Q: The binder covers a surface of strands and loops on the molybdopterin synthase sulfur carrier subunit from Alteromonadaceae.

The target is: MKITIKTFAQTREITKTPSLELDVEEKATVASVMAKLQERDENWSLALDTSVLTACNHQLCEKDMVLCDGDEVAFFPPVTGG

The starting binder, a nanobody, is: EVQLLESGGGEVQPGGSLRLSCAASGFTFSSYAMSWYRQAPGKQREWVSVIYTRNSTTYAESVKGRFTISRDNAKNTLYLQMSSLRAEDTAVYYCAKLDLDIPDDRLNIYFYWGQGTLVTVKP

Backbone model:
Amino acid sequence: MKITIKTFAQTREITKTPSLELDVEEKATVASVMAKLQERDENWSLALDTSVLTACNHQLCEKDMVLCDGDEVAFFPPVTGG
Amino acid sequence: EVQLLESGGGEVQPGGSLRLSCAASGFTFSSYAMSWYRQAPGKQREWVSVIYTRNSTTYAESVKGRFTISRDNAKNTLYLQMSSLRAEDTAVYYCAKLDLDIPDDRLNIYFYWGQGTLVTVKP
């Protein structure tokens, strides 16, 4: 199945990848996708640390969320109030 | 209308504990991730913790191991158990609901805040 990855803020700056399409296996989770992305290079490994927030289809979602075909997954650091 | 009401703040000694509560209404509480933020005098409001709809949690490094976020979906209530409190934890604590909007290639975050509850850790 195909999913879309989006990054924002420091995550985008470190990975230099605003958007990316991935082919993933059925029953892939946000966590399994993060692991796959972390294996791409050092920048993805640094950007996707334990504090990063995750969203699925414009809603904050937990890392064990099972994804569907066409889902959009976003990664970004915790937002500071401003 | 989204409404969030924090309570449970107070004065404590260093090393002490407090439990904060947040009563939520005006939305389907169980369907949204919920967060705690805090704001010390003269500083920007900063993220403390998030709990997702299936109870997965993430913490700011400064509170990890000392604070525990939890939720009771039957009571529409968010909690923050704070322990091993330090002077730098002195702040107004806010319950927050974050709504995301990602038009095109931009992330927009809309915050709903409560009035806050003051936690003072005496020197």

How should I read its variants?

A: Every structure and binding effect here is computed, not measured. Each round is compared with the template, the best design so far. Numbering runs sequentially along each chain, not by an antibody scheme, and replacements are always in the binder.

Q: In CDR2, S56 touches target E62 and makes a backbone hydrogen bond to it. In CDR3, I109 rests on target V79. Is S56G with I109L affinity-enhancing, affinity-reducing or neutral?

A: Strongly affinity-enhancing, in the prediction, and it becomes the template. G56 only grazes target E62, L109 shifts to target F76, and binder L98 meets target L60, though polar links to target D64 and R12 disappear. Glycine may ease the CDR2 turn, or leucine may fit better.

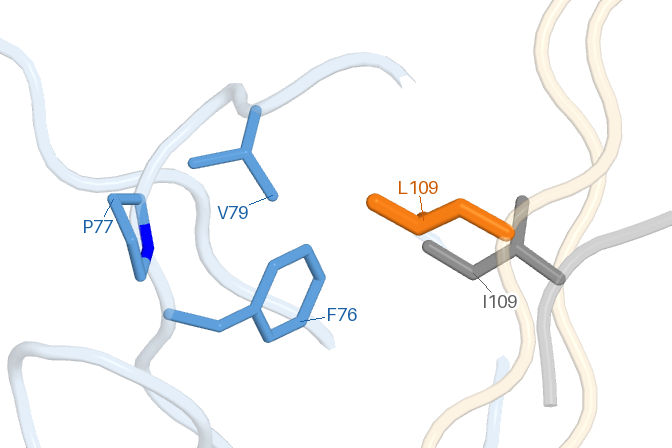
I109L near target F76, P77 and V79, with the old side chain gray, the new one orange and target residues blue. Each close-up shows one of several predicted models, with close polar atoms joined by dashes; the text follows the consensus of the predictions, so the two can differ.

Q: V50 in CDR2 lies against target L53, and D105 in CDR3 forms salt bridges with target K6 and R12. True or false: V50S with D105Y changes binding very little.

A: False; predicted binding deteriorates sharply, and no reliable complex emerges. Removing both a nonpolar contact and a complementary charge is probably too costly.

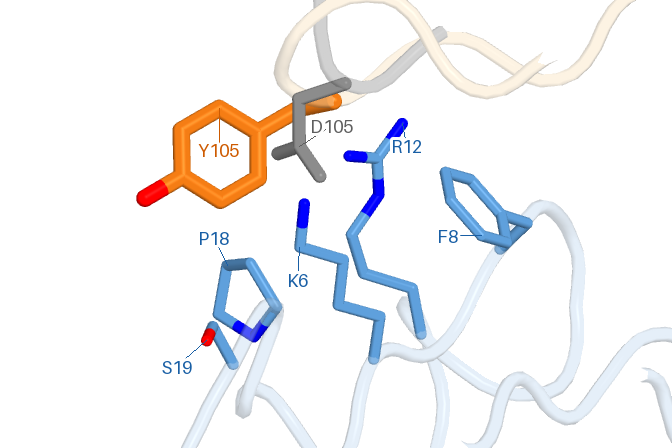
D105Y beside target K6, F8 and R12.

Q: T53 and G56 in CDR2 only brush target E62. Could T53F with G56N cost the binder some grip?

A: Yes, the modelled grip loosens greatly, leaving the binder's placement uncertain. This turn may lack room for larger side chains.

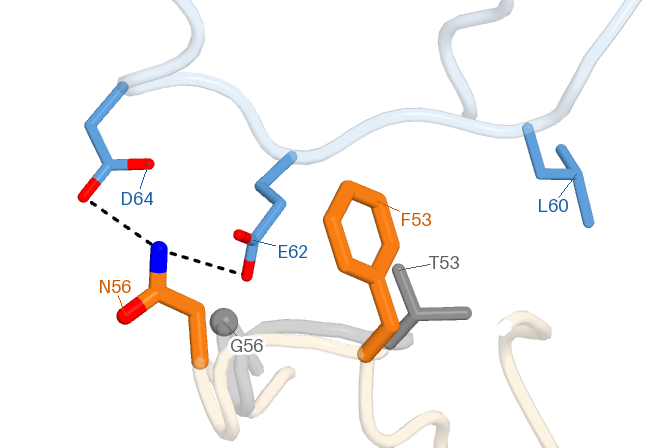
T53F and G56N near target L60, E62 and D64.

Q: Y52 in CDR2 hydrogen-bonds to the backbone of target T54 and covers target L60, C61 and E62. D105 pairs with target K6 and R12. True or false: Y52T with D105I would cost binding.

A: True, much of the predicted binding is lost, with no dependable pose. Threonine probably cannot match tyrosine's reach, and isoleucine cannot form salt bridges.

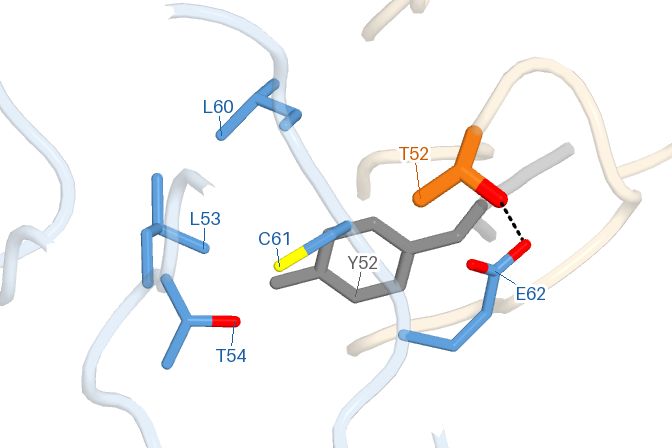
Y52T beside target T54, L60, C61 and E62.

Q: R54 in CDR2 holds target E62 through packing, a backbone hydrogen bond and a salt bridge. I102 in CDR3 touches target F8 and H58. Does R54A with I102V weaken or strengthen binding?

A: It weakens predicted binding. A54 keeps its other contacts but loses the salt bridge, while V102 reaches target H58 but not F8. Either loss could matter.

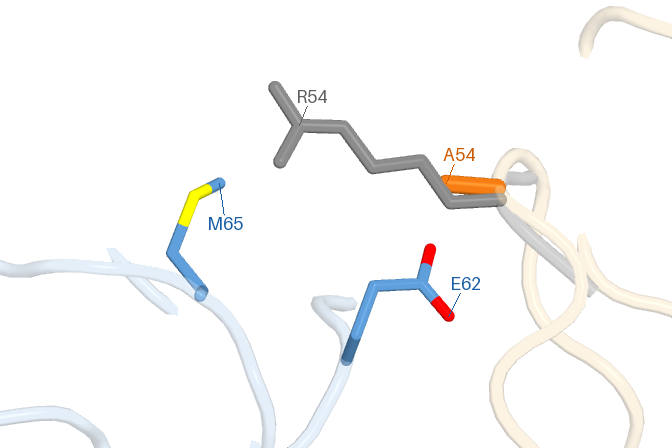
R54A near target E62 and M65.

Q: R54 has those same links to target E62, while R106 in CDR3 skims target F8. How would you classify R54Y with R106Y?

A: Affinity-reducing, as computed. Y54 keeps the packing and backbone bond, Y106 remains peripheral, and binder T58 gains a hydrogen bond to target K63. The missing salt bridge or a poorly accommodated ring might contribute.

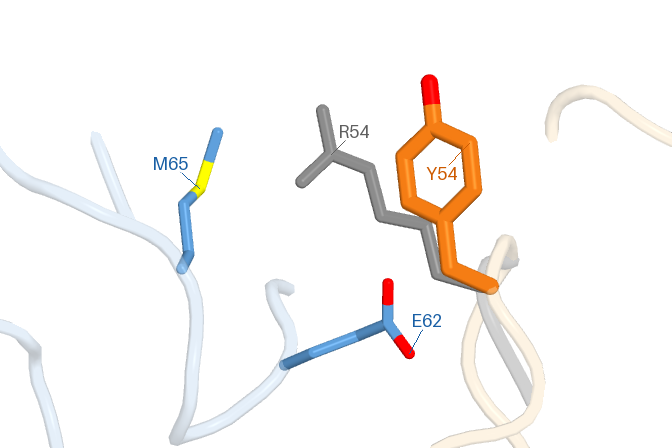
R54Y near target E62 and M65.

Q: L107 in CDR3 sits against target F8 and F76. True or false: L107M changes binding very little.

A: False; predicted binding improves, and M107 joins the template. It touches the same rings, and binder L100 gains contact with target Q59. Flexible, sulfur-bearing methionine plausibly settles against aromatic rings better than branched leucine.

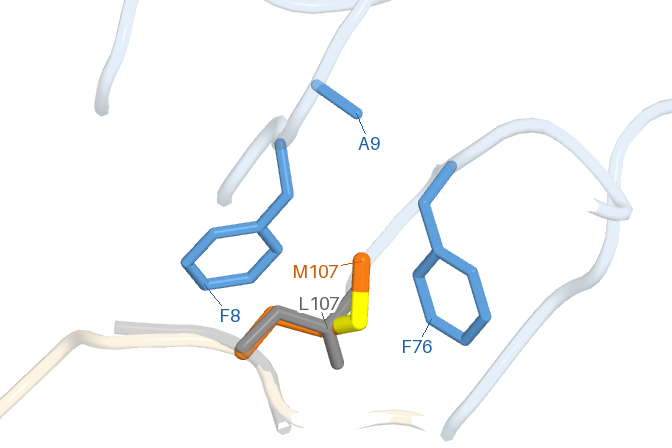
L107M beside target F8, A9 and F76.

Q: R54 now touches target E62 and M65, keeping its backbone bond, and I102 spans target F8 and H58. Could R54L with I102V loosen the grip?

A: Yes, the expected grip loosens. L54 loses target M65 and V102 loses target F8. New contacts from binder G56 to target E62 and binder M107 to target A74 apparently do not compensate.

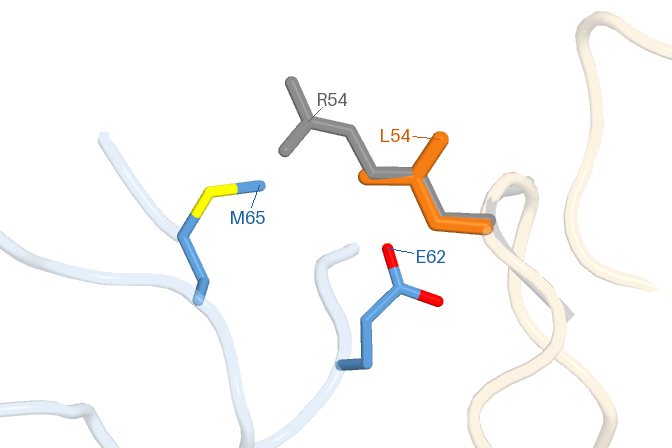
R54L near target E62 and M65.

Q: L98 in CDR3 leans on target L60, and D105 pairs with target K6. True or false: L98I with D105S would cost binding.

A: True, the computed loss is large. I98 scarcely reaches target L60, and S105 trades the salt bridge for a backbone hydrogen bond to target R12. Binder V50 also leaves target L53, and binder Y52 loses its bond to target T54. Both shape and charge may be responsible.

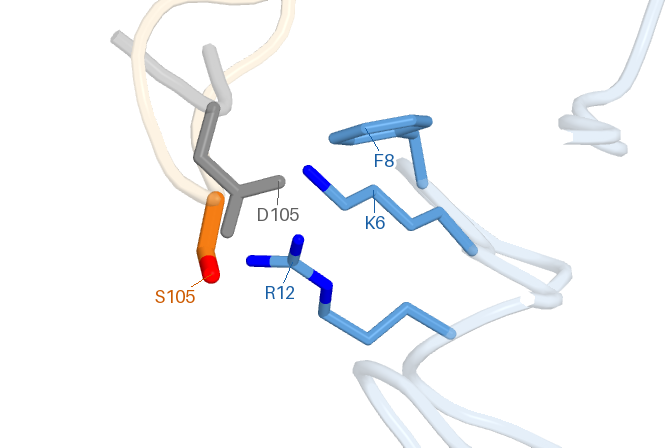
D105S beside target K6, F8 and R12.

Q: T53 grazes target E62, and M107 meets target F8 and F76. Does T53S with M107L weaken or strengthen binding?

A: It greatly weakens modelled binding. Both positions keep their partners, while binder L100 loses target Q59. Undoing the favorable methionine probably contributes, but the contacts do not explain so large a drop.

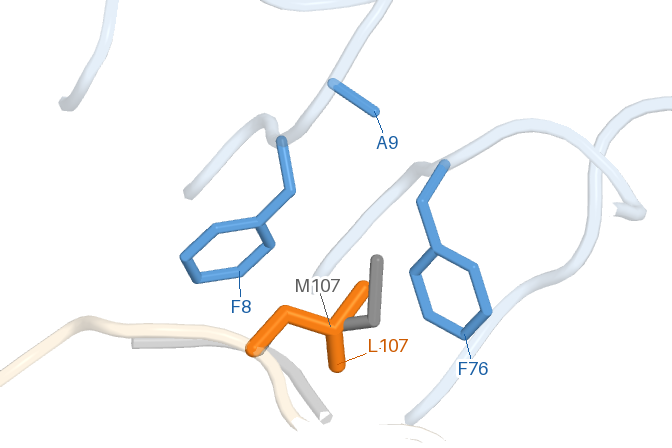
M107L beside target F8, A9 and F76.

Q: A33 in CDR1 touches target L60, and I102 contacts target F8 and H58. Is A33F with I102V enhancing, reducing or neutral?

A: Strongly reducing for predicted affinity. F33 covers target L60 and C61, while binder Y52 loses both, along with its bond to target T54. V102 again misses target F8. The new ring may crowd out the tyrosine, despite added polar contacts nearby.

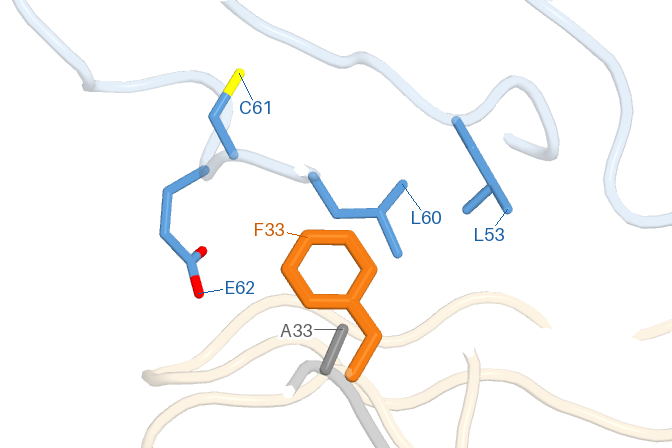
A33F near target L53, L60, C61 and E62.

Q: G56 lies at the edge of target E62, and L98 rests on target L60. True or false: G56Y with L98D makes little difference.

A: False; computed binding deteriorates severely, with no trustworthy arrangement to inspect. Tyrosine may crowd the turn, and aspartate would put a charge against a hydrophobic side chain.

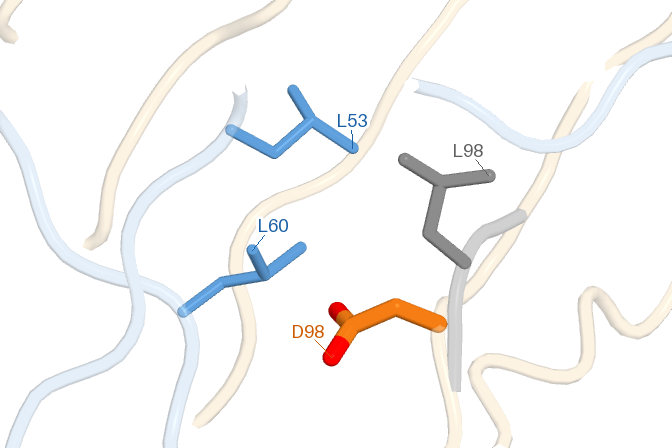
L98D near target L53 and L60.

Q: Given how lightly G56 touches target E62, could G56R alone cost any grip?

A: Yes, the predicted grip loosens drastically, and the binder finds no convincing placement. Although arginine could in principle pair with that glutamate, the position seems to need glycine's small size or backbone freedom.

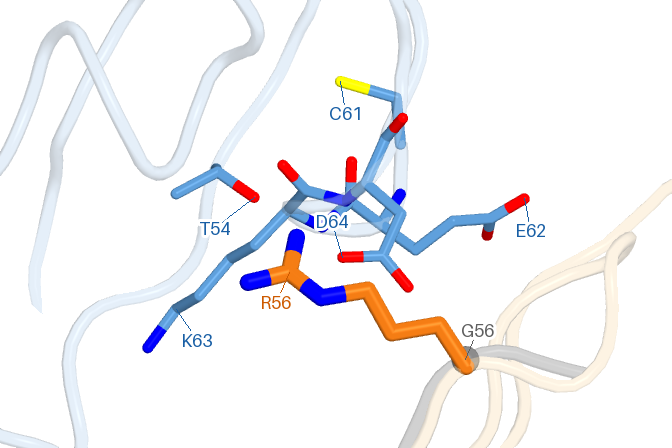
G56R laid onto the earlier design's pose, near target E62, K63 and D64.

Q: R54 contacts target E62 and M65, and F111 in CDR3 lies on target V79. True or false: R54L with F111I would cost binding.

A: False; it gains predicted binding, and both replacements enter the template. L54 keeps its packing and backbone bond with target E62 but loses M65, and I111 hardly reaches target V79. These contacts do not explain the gain. Since R54L fares worse alongside I102V, suspicion there falls on the valine, though neither round isolates it.

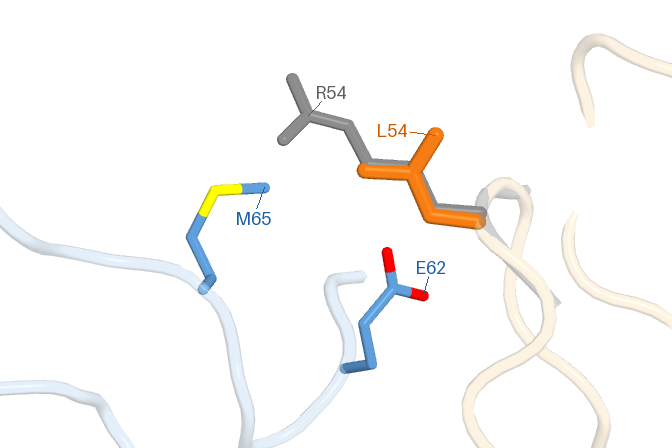
R54L beside target E62 and M65.

Q: G56 skims target E62, and D105 bridges to target K6 and R12. Does G56S with D105T weaken or strengthen binding?

A: It sharply weakens expected binding. S56 regains its packing and backbone bond with target E62, but T105 loses both salt bridges and merely brushes target F8. Binder Y52 loses its bond to target T54, and binder I102 leaves target F8. Lost charge and a stiffer turn are both plausible causes.

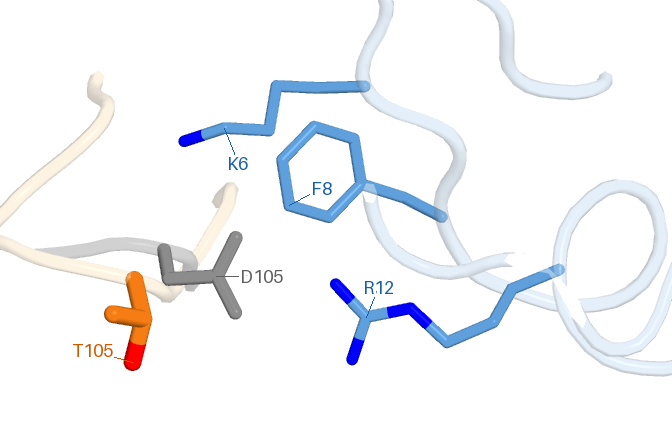
D105T beside target K6, F8 and R12.

Q: Y52 bonds to target T54 and covers target L60 through E62, while Y59 in CDR2 grazes target T50. How would you classify Y52R with Y59S?

A: Strongly affinity-reducing, by prediction, with no credible docking. Losing the ring at binder position 52 seems the likelier cause, given its broader contacts, but the effects are not separated.

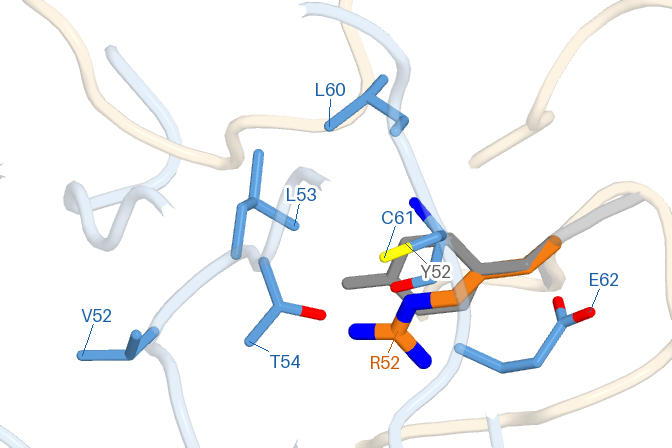
Y52R laid onto the earlier design's pose, near target T54, L60, C61 and E62.

Q: L54 touches target E62 and makes a backbone bond to it, and I102 meets target F8 and H58. True or false: L54Y with I102W changes binding very little.

A: False; modelled binding deteriorates greatly. W102 spreads across target F8, A55, N57, H58 and A74, hydrogen-bonding to target H58 and E72. Yet Y54 loses the backbone bond, and binder W47, V50 and T58 lose target T50, L53 and K63, respectively. Added bulk may shift the binder, enriching one patch at another's expense.

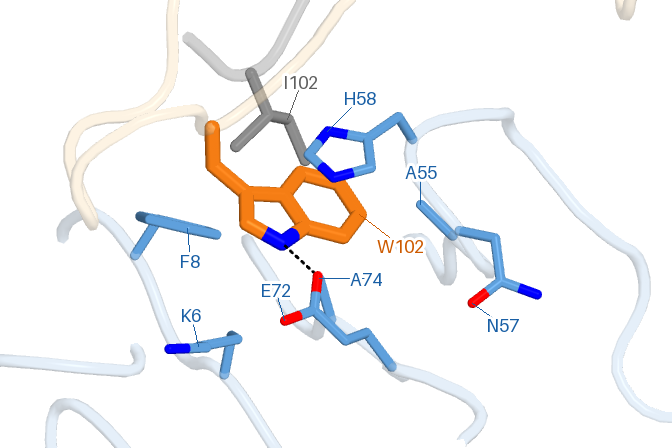
I102W among target F8, A55, N57, H58, E72 and A74.

Q: Which design ranks highest overall?

A: The one carrying R54L, S56G, L107M, I109L and F111I. It is predicted to bind far better than the start, with a confidently modelled interface.

Its sequence is: EVQLLESGGGEVQPGGSLRLSCAASGFTFSSYAMSWYRQAPGKQREWVSVIYTLNGTTYAESVKGRFTISRDNAKNTLYLQMSSLRAEDTAVYYCAKLDLDIPDDRMNLYIYWGQGTLVTVKP

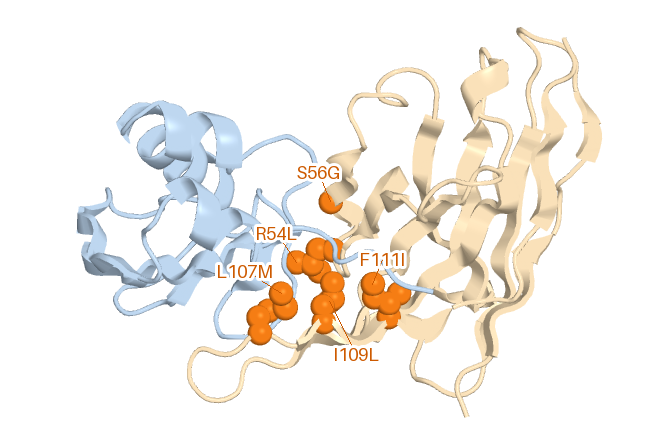
The final complex, with the target pale blue, the binder pale orange and side chains that differ from the start as orange spheres.

Q: What does this target want from a binder?

A: The predictions favor closely fitted nonpolar packing in two patches. Around target L53 and L60, the binder supplies small A33, hydrophobic V50, L98 and L100, and Y52 with its ring and hydrogen bond, flanked by framework W47. Around target F8 and F76, it supplies I102 and flexible M107, with acidic D105 facing target K6 and R12. Glycine is favored at binder position 56, while 54 can hold target E62 without a positive charge.

They disfavor adding a side chain at binder position 56, enlarging 33, replacing Y52 or L98, removing the charge at 105, and resizing 102. Only the preferences at 56 and 107 have support from single replacements; the rest are inferred from pairs.